# Fitting a nanobody to a helical patch on Paenibacillus thioredoxin

This site on Paenibacillus thioredoxin poses a mixed chemical problem. Its helices expose alanines, isoleucines, a valine and a tyrosine, with charged side chains and a short loop alongside. A binder has to cover the nonpolar surface while finding partners for any polar groups it takes away from water.

Target sequence: MAIEEQTEREWLAREKAPREAVFFFTPLCGTCKIGLRMLEIAQAAGADVPIAKININYAPELRDAWRIASVPALVLVRDGEPEQAEYAMRSVDTLYRLLQTFSSS

Starting nanobody (VHH): QVQLVETGGGLVQPGGSLRLSCTASGFTFSDYLMRWVRQAPGKGLEWLSGILPTSDDGTYADSVKGRFTISRDNAKNTLYLQMNSLQPDDTAVYFCAAILVYYDGGIPYIGEEEYWGQGTQVTVSS

Structure prediction before any mutation:
Amino acid sequence: MAIEEQTEREWLAREKAPREAVFFFTPLCGTCKIGLRMLEIAQAAGADVPIAKININYAPELRDAWRIASVPALVLVRDGEPEQAEYAMRSVDTLYRLLQTFSSS
Amino acid sequence: QVQLVETGGGLVQPGGSLRLSCTASGFTFSDYLMRWVRQAPGKGLEWLSGILPTSDDGTYADSVKGRFTISRDNAKNTLYLQMNSLQPDDTAVYFCAAILVYYDGGIPYIGEEEYWGQGTQVTVSS
Repeated sequence: MAIEEQTEREWLAREKAPREAVFFFTPLCGTCKIGLRMLEIAQAAGADVPIAKININYAPELRDAWRIASVPALVLVRDGEPEQAEYAMRSVDTLYRLLQTFSSS
Repeated sequence: QVQLVETGGGLVQPGGSLRLSCTASGFTFSDYLMRWVRQAPGKGLEWLSGILPTSDDGTYADSVKGRFTISRDNAKNTLYLQMNSLQPDDTAVYFCAAILVYYDGGIPYIGEEEYWGQGTQVTVSS
């Protein structure tokens, strides 16, 4: 499963999964690129939470509503509502466990 | 030279258990993300479970969650699948698969190639 870039409008209009995640980034953010690679590997290992990526510079409504403080940010979303925002892209293993725990909850 | 060999399949009655093994050679096993996949008669491939090179916990498809347990022993180059509460719908050829995870400059990457074993048959029937 691929992590597709979506605009804020596309994401808001799309039918929501019971559990999904949004990865906020900016194009020249090095830690965002590293975090994204970690998430891709976690998905390859079977973390089946759908993930979209959104450029926060063009997502003012989500940024304000979800109080996103910085990038990178991985926001866990339950039934269309934000449950948790993770800003620390520490390792593939920690992100894998985070997604795995969320998927099971 | 890269080789994955599944063993431990067989005939079992409904409600029974089996433990599958996947023994690897020709590569550094501890660098590989491992998966279990099955193919029931006349059907496509179904992903069942995956495990990171460094993790002792796996992820599972809903169809097997709670009944199947993936584990790995990197010292023995072996991946396992413990299968409990087997039902006739679990009848399939079971494959293990491996994908390299590597680091370059502290940045993780996933390899392009997925290596597969030849499979082991599991049949659940009275």

All structures and changes in binding here are computed, and none has been measured. Numbering runs sequentially along each chain and follows no antibody scheme.

In the starting model, CDR1 meets target A44 and A45, and framework W47 rests on target G46. CDR2 reaches target V92, Y96, R97 and Q100, while CDR3 covers target I34, R37 and I41. Each mutant is compared with the baseline, meaning the best design so far.

## 1. T59->Y

T59->Y in CDR2 is computed to be unfavorable. The threonine lies against target G46 and Y96, hydrogen bonding to Y96 through both backbone and side chain. The mutant cannot be placed reliably, so its contacts are unknown. Tyrosine keeps a hydroxyl, but its ring probably carries that group too far out and crowds the site.

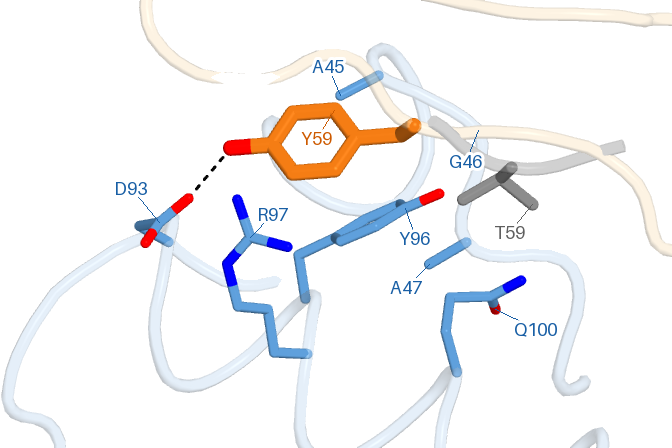
T59->Y near target G46, Y96 and Q100, with the old side chain gray, the new one orange and target residues blue. In every panel, a dashed line is a polar contact in that particular model; a bond that most other predictions lack is treated as absent in the text.

## 2. L33->M

In CDR1, L33->M is computed to be unfavorable. Leucine covers target A44 and A45, whereas the methionine mutant has no dependable binding geometry. Both residues are hydrophobic, which points to shape: a flexible, unbranched chain may settle poorly on the low surface that alanines offer.

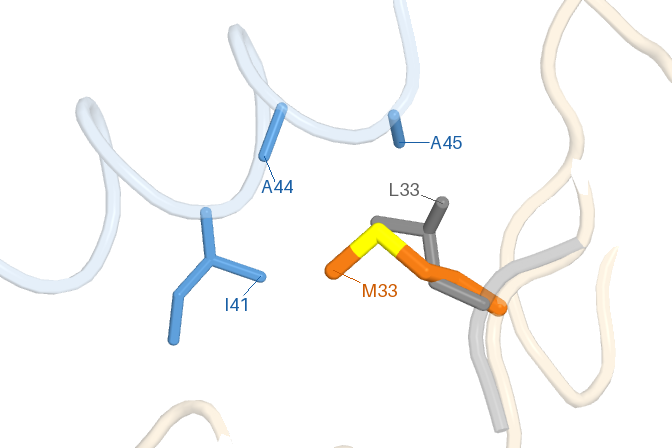
L33->M beside target I41, A44 and A45.

## 3. L33->V

L33->V is computed to be roughly neutral, and the baseline keeps leucine. The shorter valine holds on to target A45 but loses A44. Elsewhere, binder R35, I107 and I110 gain packing against target A44, R37 and I41, respectively, which may offset the lost reach.

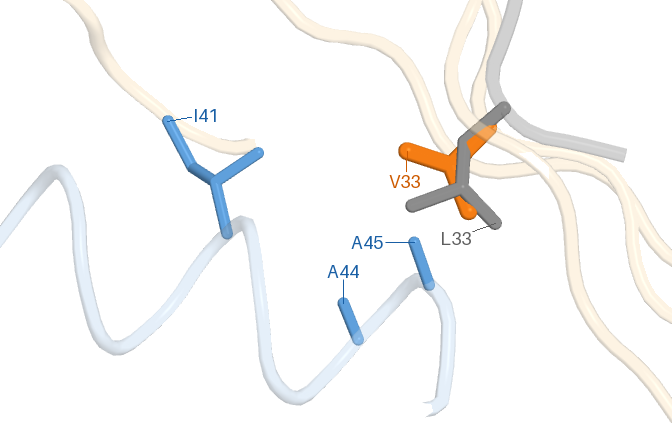
L33->V with target I41, A44 and A45.

## 4. R35->I

The CDR1 substitution R35->I is computed to be strongly unfavorable. Arginine donates a hydrogen bond to the backbone of target A44. No trustworthy arrangement emerges for the mutant, but an isoleucine side chain is shorter and has no donor, so losing that bond is a likely cause.

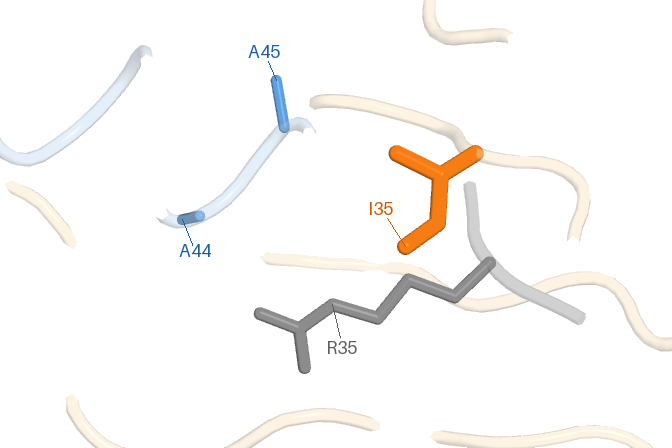
R35->I next to target A44 and A45.

## 5. P108->L

For P108->L in CDR3, the computed effect is strongly unfavorable. Proline touches both I41 and V92 of the target, bridging the helices, and its ring restricts the binder's backbone. The mutant's placement is uncertain. Leucine may loosen the loop while also fitting this nonpolar spot less well.

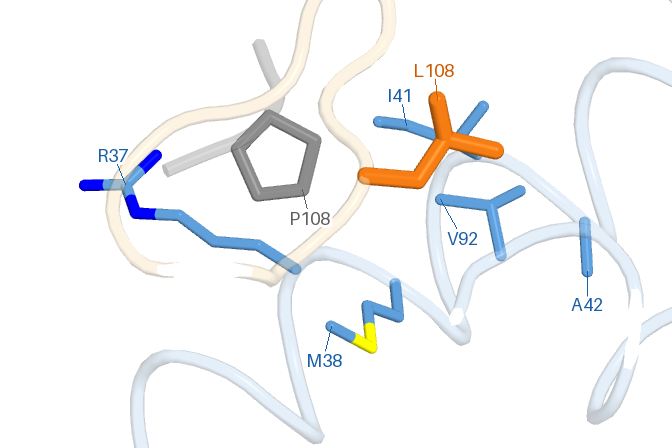
P108->L, laid onto the earlier design's pose, among target M38, I41 and V92.

## 6. S55->R

S55->R in CDR2 is computed to be unfavorable. Serine only grazes target D93 and R97, and the mutant yields no reliable contacts to compare. Arginine could in principle pair with the aspartate, but it would also bring bulk and positive charge near target R97, which may explain the cost.

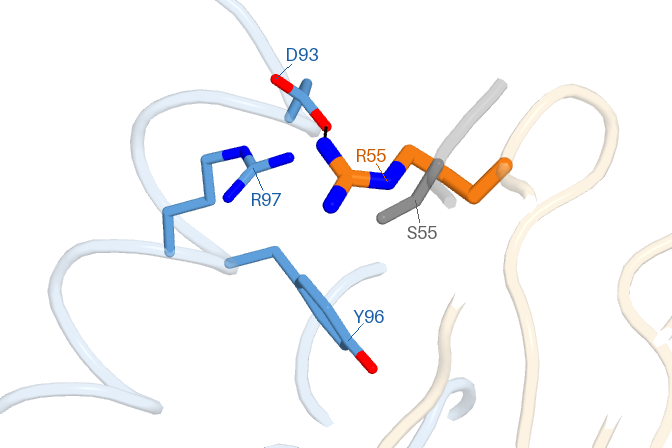
S55->R near target D93, Y96 and R97.

## 7. L33->I

L33->I is computed to be favorable and enters the baseline. Isoleucine covers target A44 and A45 just as leucine does. The new contacts appear at binder T59, which hydrogen bonds to the backbone of target A45 and G46 and leans on target Q100.

Branching close to the backbone may help the nanobody seat itself on the alanines. That reading fits the series: valine has the branch but less reach, and methionine has reach but no branch.

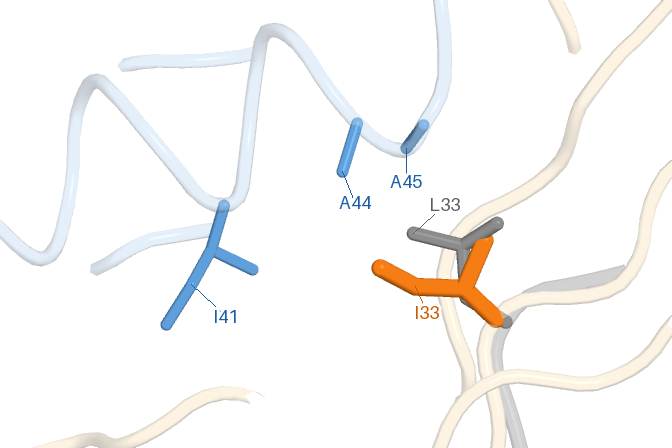
L33->I alongside target I41, A44 and A45.

## 8. G58->P

In CDR2, G58->P is computed to be strongly unfavorable. The glycine backbone hydrogen bonds to target Q100, while the proline mutant finds no convincing orientation. Proline lacks the amide hydrogen and forbids many of the angles open to glycine, so it probably distorts this stretch beside binder T59.

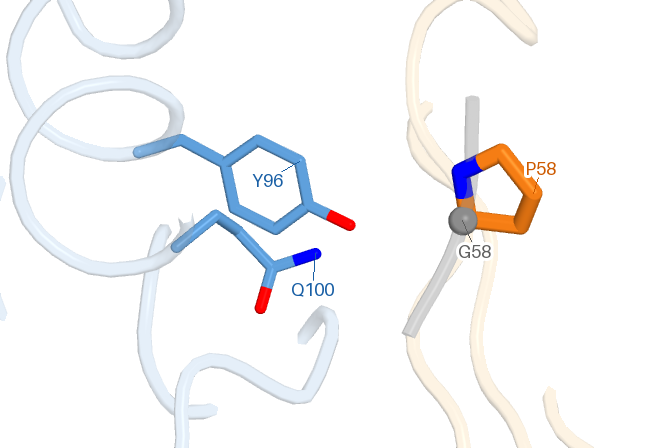
G58->P with target Y96 and Q100.

## 9. G50->R

G50->R, also in CDR2, is computed to be strongly unfavorable. Glycine makes only light contact with target A45 and Y96, including a backbone hydrogen bond to Y96 in some models. The mutant cannot be positioned with confidence. Slight contact need not mean spare room, and arginine probably has nowhere to go here.

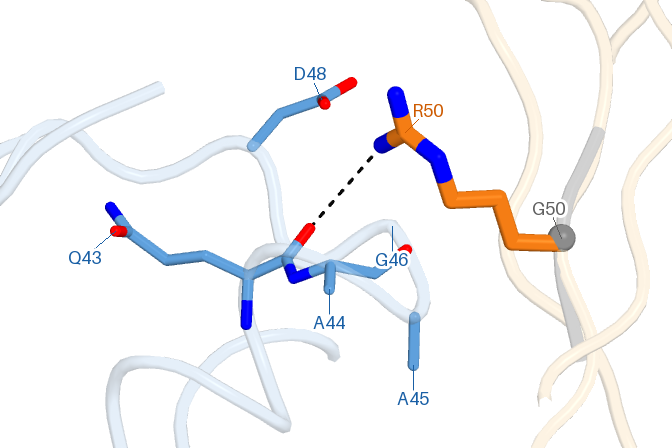
G50->R near target A44, A45, G46 and D48.

## 10. I110->L

The CDR3 substitution I110->L is computed to be favorable, and it is carried forward with I33. Isoleucine merely brushes target I41 and A44, whereas leucine packs against both. The two are isomers, so the gain seems to come from moving the branch outward, where its methyl groups can meet the target helix.

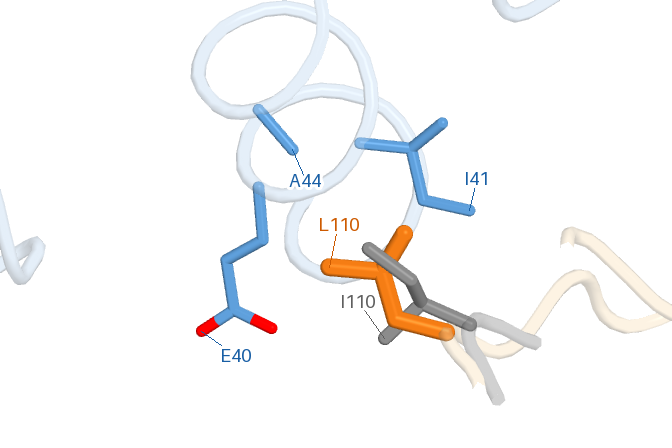
I110->L beside target E40, I41 and A44.

## 11. R35->H

R35->H is computed to be strongly unfavorable. The baseline has arginine's hydrogen bond to the backbone of target A44, and the mutant's interface is unresolved. Histidine can donate a hydrogen bond, but it is shorter and usually uncharged. Together with the isoleucine mutant, this suggests that arginine's reach, and perhaps its charge, matters.

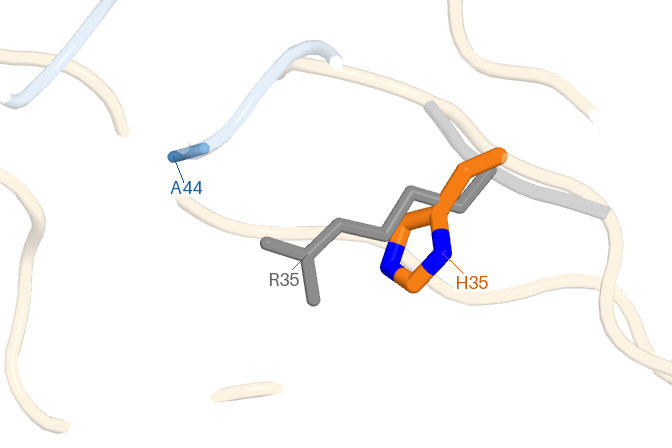
R35->H, laid onto the earlier design's pose, with target A44.

## 12. V101->W

For V101->W in CDR3, the computed result is strongly unfavorable. Tryptophan keeps valine's contact with target I41 and extends to target V92, and binder R35 gains packing on target A44. However, binder P108 loses its own contact with V92. The large indole may be displacing a better-fitting neighbor, a reminder that added contacts can come at a price.

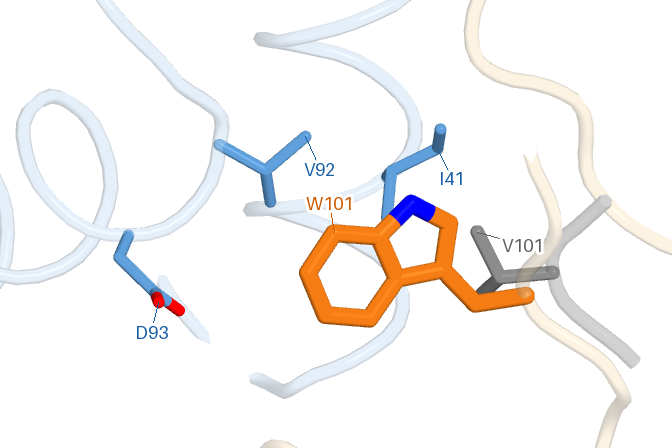
V101->W with target I41, V92 and D93.

## 13. T59->P

T59->P is computed to be unfavorable. Proline still rests on target G46 and Y96, but threonine's hydrogen bonds to target A45, G46 and Y96 disappear, as does its packing on Q100. Binder G50 also loses its backbone bond to target Y96. With neither a hydroxyl nor an amide hydrogen, proline apparently fills the space without meeting its polar needs.

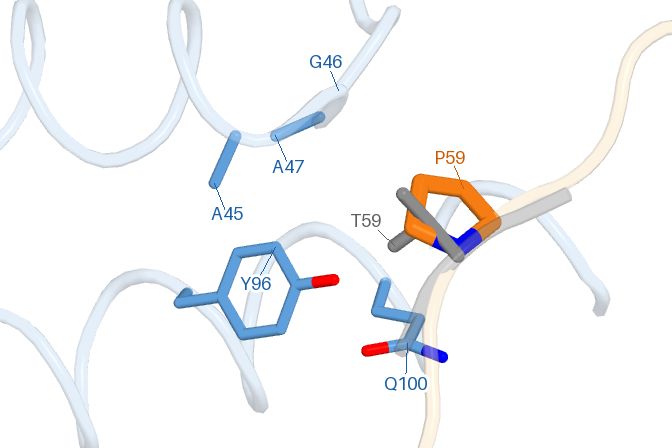
T59->P among target A45, G46, Y96 and Q100.

## 14. L110->Y

The computed effect of L110->Y is strongly unfavorable. Leucine sits against target I41 and A44, and no credible binding mode emerges with tyrosine. Since both aliphatic isomers fare much better, the long, rigid ring and its polar tip probably exceed what this spot accommodates.

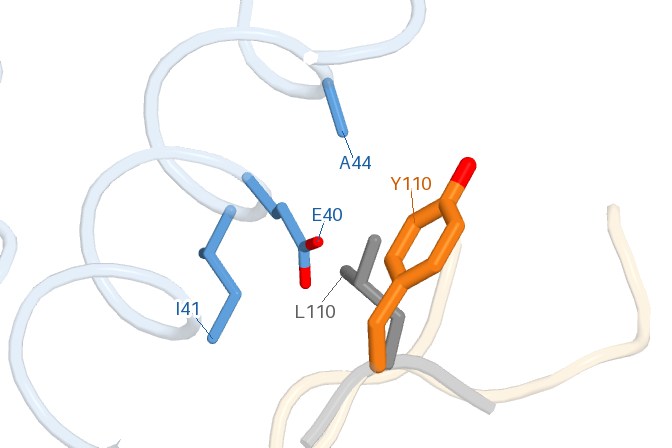
L110->Y next to target E40, I41 and A44.

## 15. I107->Y

I107->Y in CDR3 is computed to be strongly unfavorable. Isoleucine makes an aliphatic contact with target I34, while the mutant model is too uncertain to interpret. Tyrosine might fit that surface poorly or reshape the loop, but the contacts cannot tell us which.

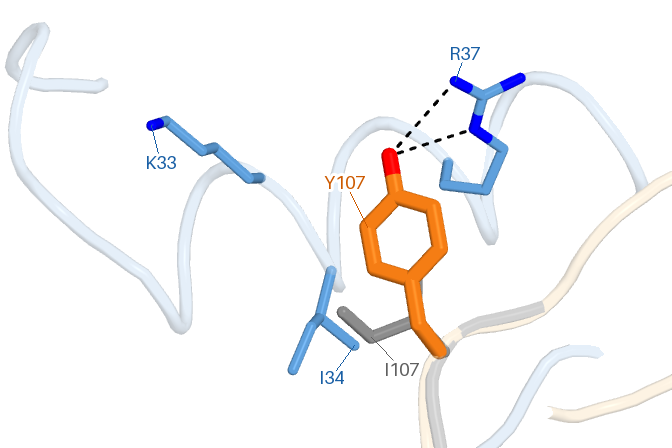
I107->Y near target K33, I34 and R37.

## 16. P108->I

P108->I is computed to be strongly unfavorable. Proline's bridge between target I41 and V92 gives way to a complex with no well-defined geometry. Isoleucine branches differently from leucine and is also poorly tolerated, so hydrophobicity alone seems unable to replace the compact ring.

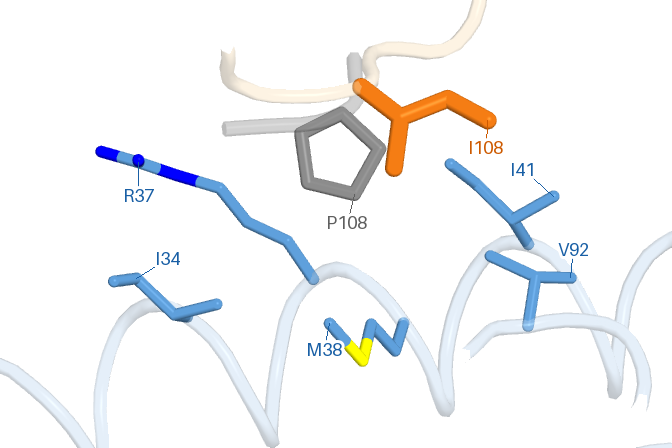
P108->I among target R37, M38, I41 and V92.

## 17. T59->S

T59->S is computed to be favorable and joins I33 and L110 in the baseline. Serine keeps the hydrogen bonds to target Y96 and the G46 backbone, and still touches G46. It gives up the bond to target A45 and the packing on Y96 and Q100, and binder G50 loses its bond to Y96.

These losses do not explain the improvement. Given the tyrosine and proline results, one inference is that a short hydroxyl-bearing side chain is what counts, and that it sits more easily without threonine's methyl.

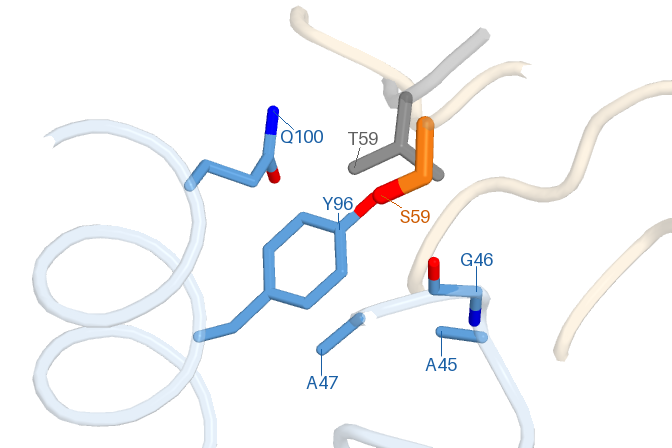
T59->S with target A45, G46, Y96 and Q100.

## 18. D56->E

In CDR2, D56->E is computed to be about neutral, so aspartate stays. Aspartate forms a salt bridge with target R97, which the longer glutamate only skims. The pairing may contribute little overall, as is common when water competes for surface charges.

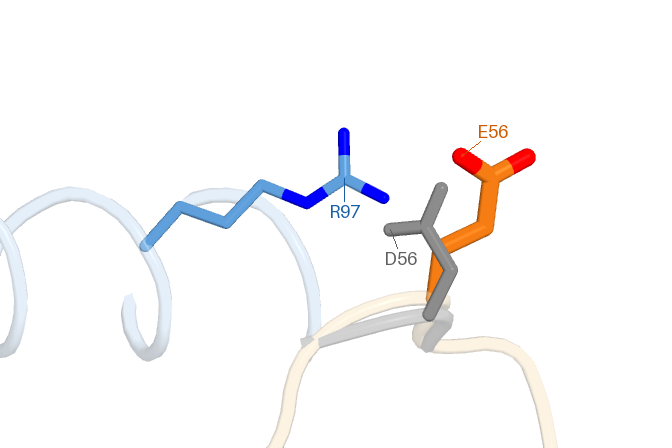
D56->E beside target R97.

## 19. P108->A

P108->A is computed to be strongly unfavorable. Where proline packs against target I41 and V92, alanine scarcely reaches them or target R37. Binder G50 regains its backbone bond to target Y96 without rescuing the mutant. Smaller and larger replacements all fare badly, suggesting that proline supplies a particular shape, a backbone constraint, or both.

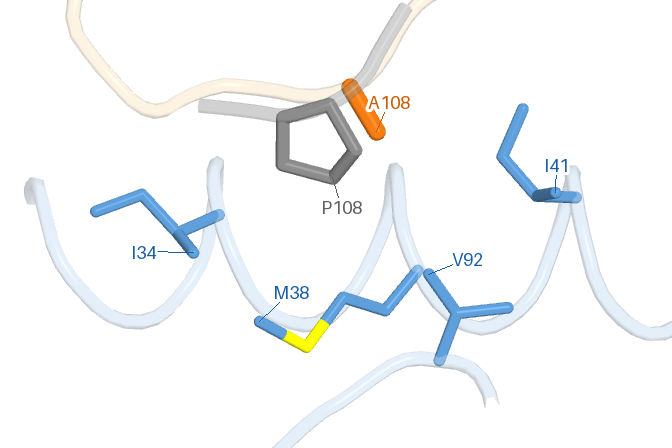
P108->A near target I34, M38, I41 and V92.

## The resulting design

The best design carries L33->I + T59->S + I110->L, and its sequence is: QVQLVETGGGLVQPGGSLRLSCTASGFTFSDYIMRWVRQAPGKGLEWLSGILPTSDDGSYADSVKGRFTISRDNAKNTLYLQMNSLQPDDTAVYFCAAILVYYDGGIPYLGEEEYWGQGTQVTVSS

Relative to the start, the combination is computed to be strongly favorable, although the predicted interface is only moderately confident. The starting salt bridge from binder D57 to target R97 is absent in this model, and binder D62 lies close to the like-charged target D48, a possible repulsion that no mutant tests.

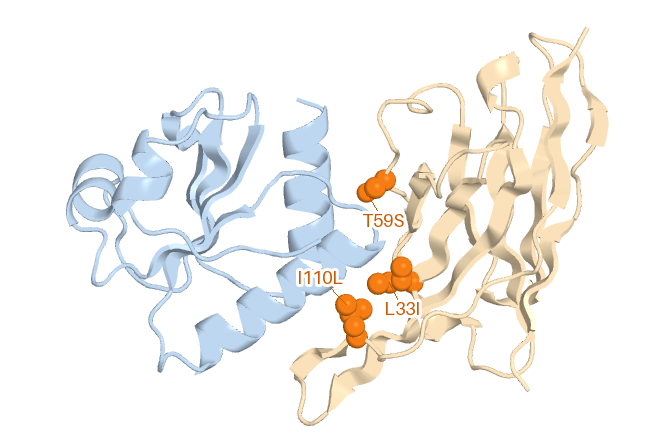
The whole final complex, with the target pale blue, the binder pale orange and side chains that differ from the start as orange spheres.

## What this target wants from a binder

On the nonpolar surface, the predictions favor compact aliphatic side chains of closely matched shape. That means binder I33 over target A44 and A45, binder L110 against target I41 and A44, binder V101 on target I41, and binder I107 on target I34. Proline is preferred at binder position 108, where it spans target I41 and V92.

For the polar groups, they favor a long donor, binder R35, reaching the backbone of target A44, and a small hydroxyl residue, binder S59, linking target G46 and Y96. Glycine is the safer choice at binder positions 50 and 58, though each is compared with only one drastic replacement. Either acidic residue serves at binder position 56, near target R97.

In the binder, the predictions argue against aromatics at 59, 101, 107 and 110, arginine at 50 or 55, proline at 58 or 59, methionine at 33, and replacing R35 or P108. The predicted gains in binding come from shifting or removing a single methyl group while keeping each position's chemistry.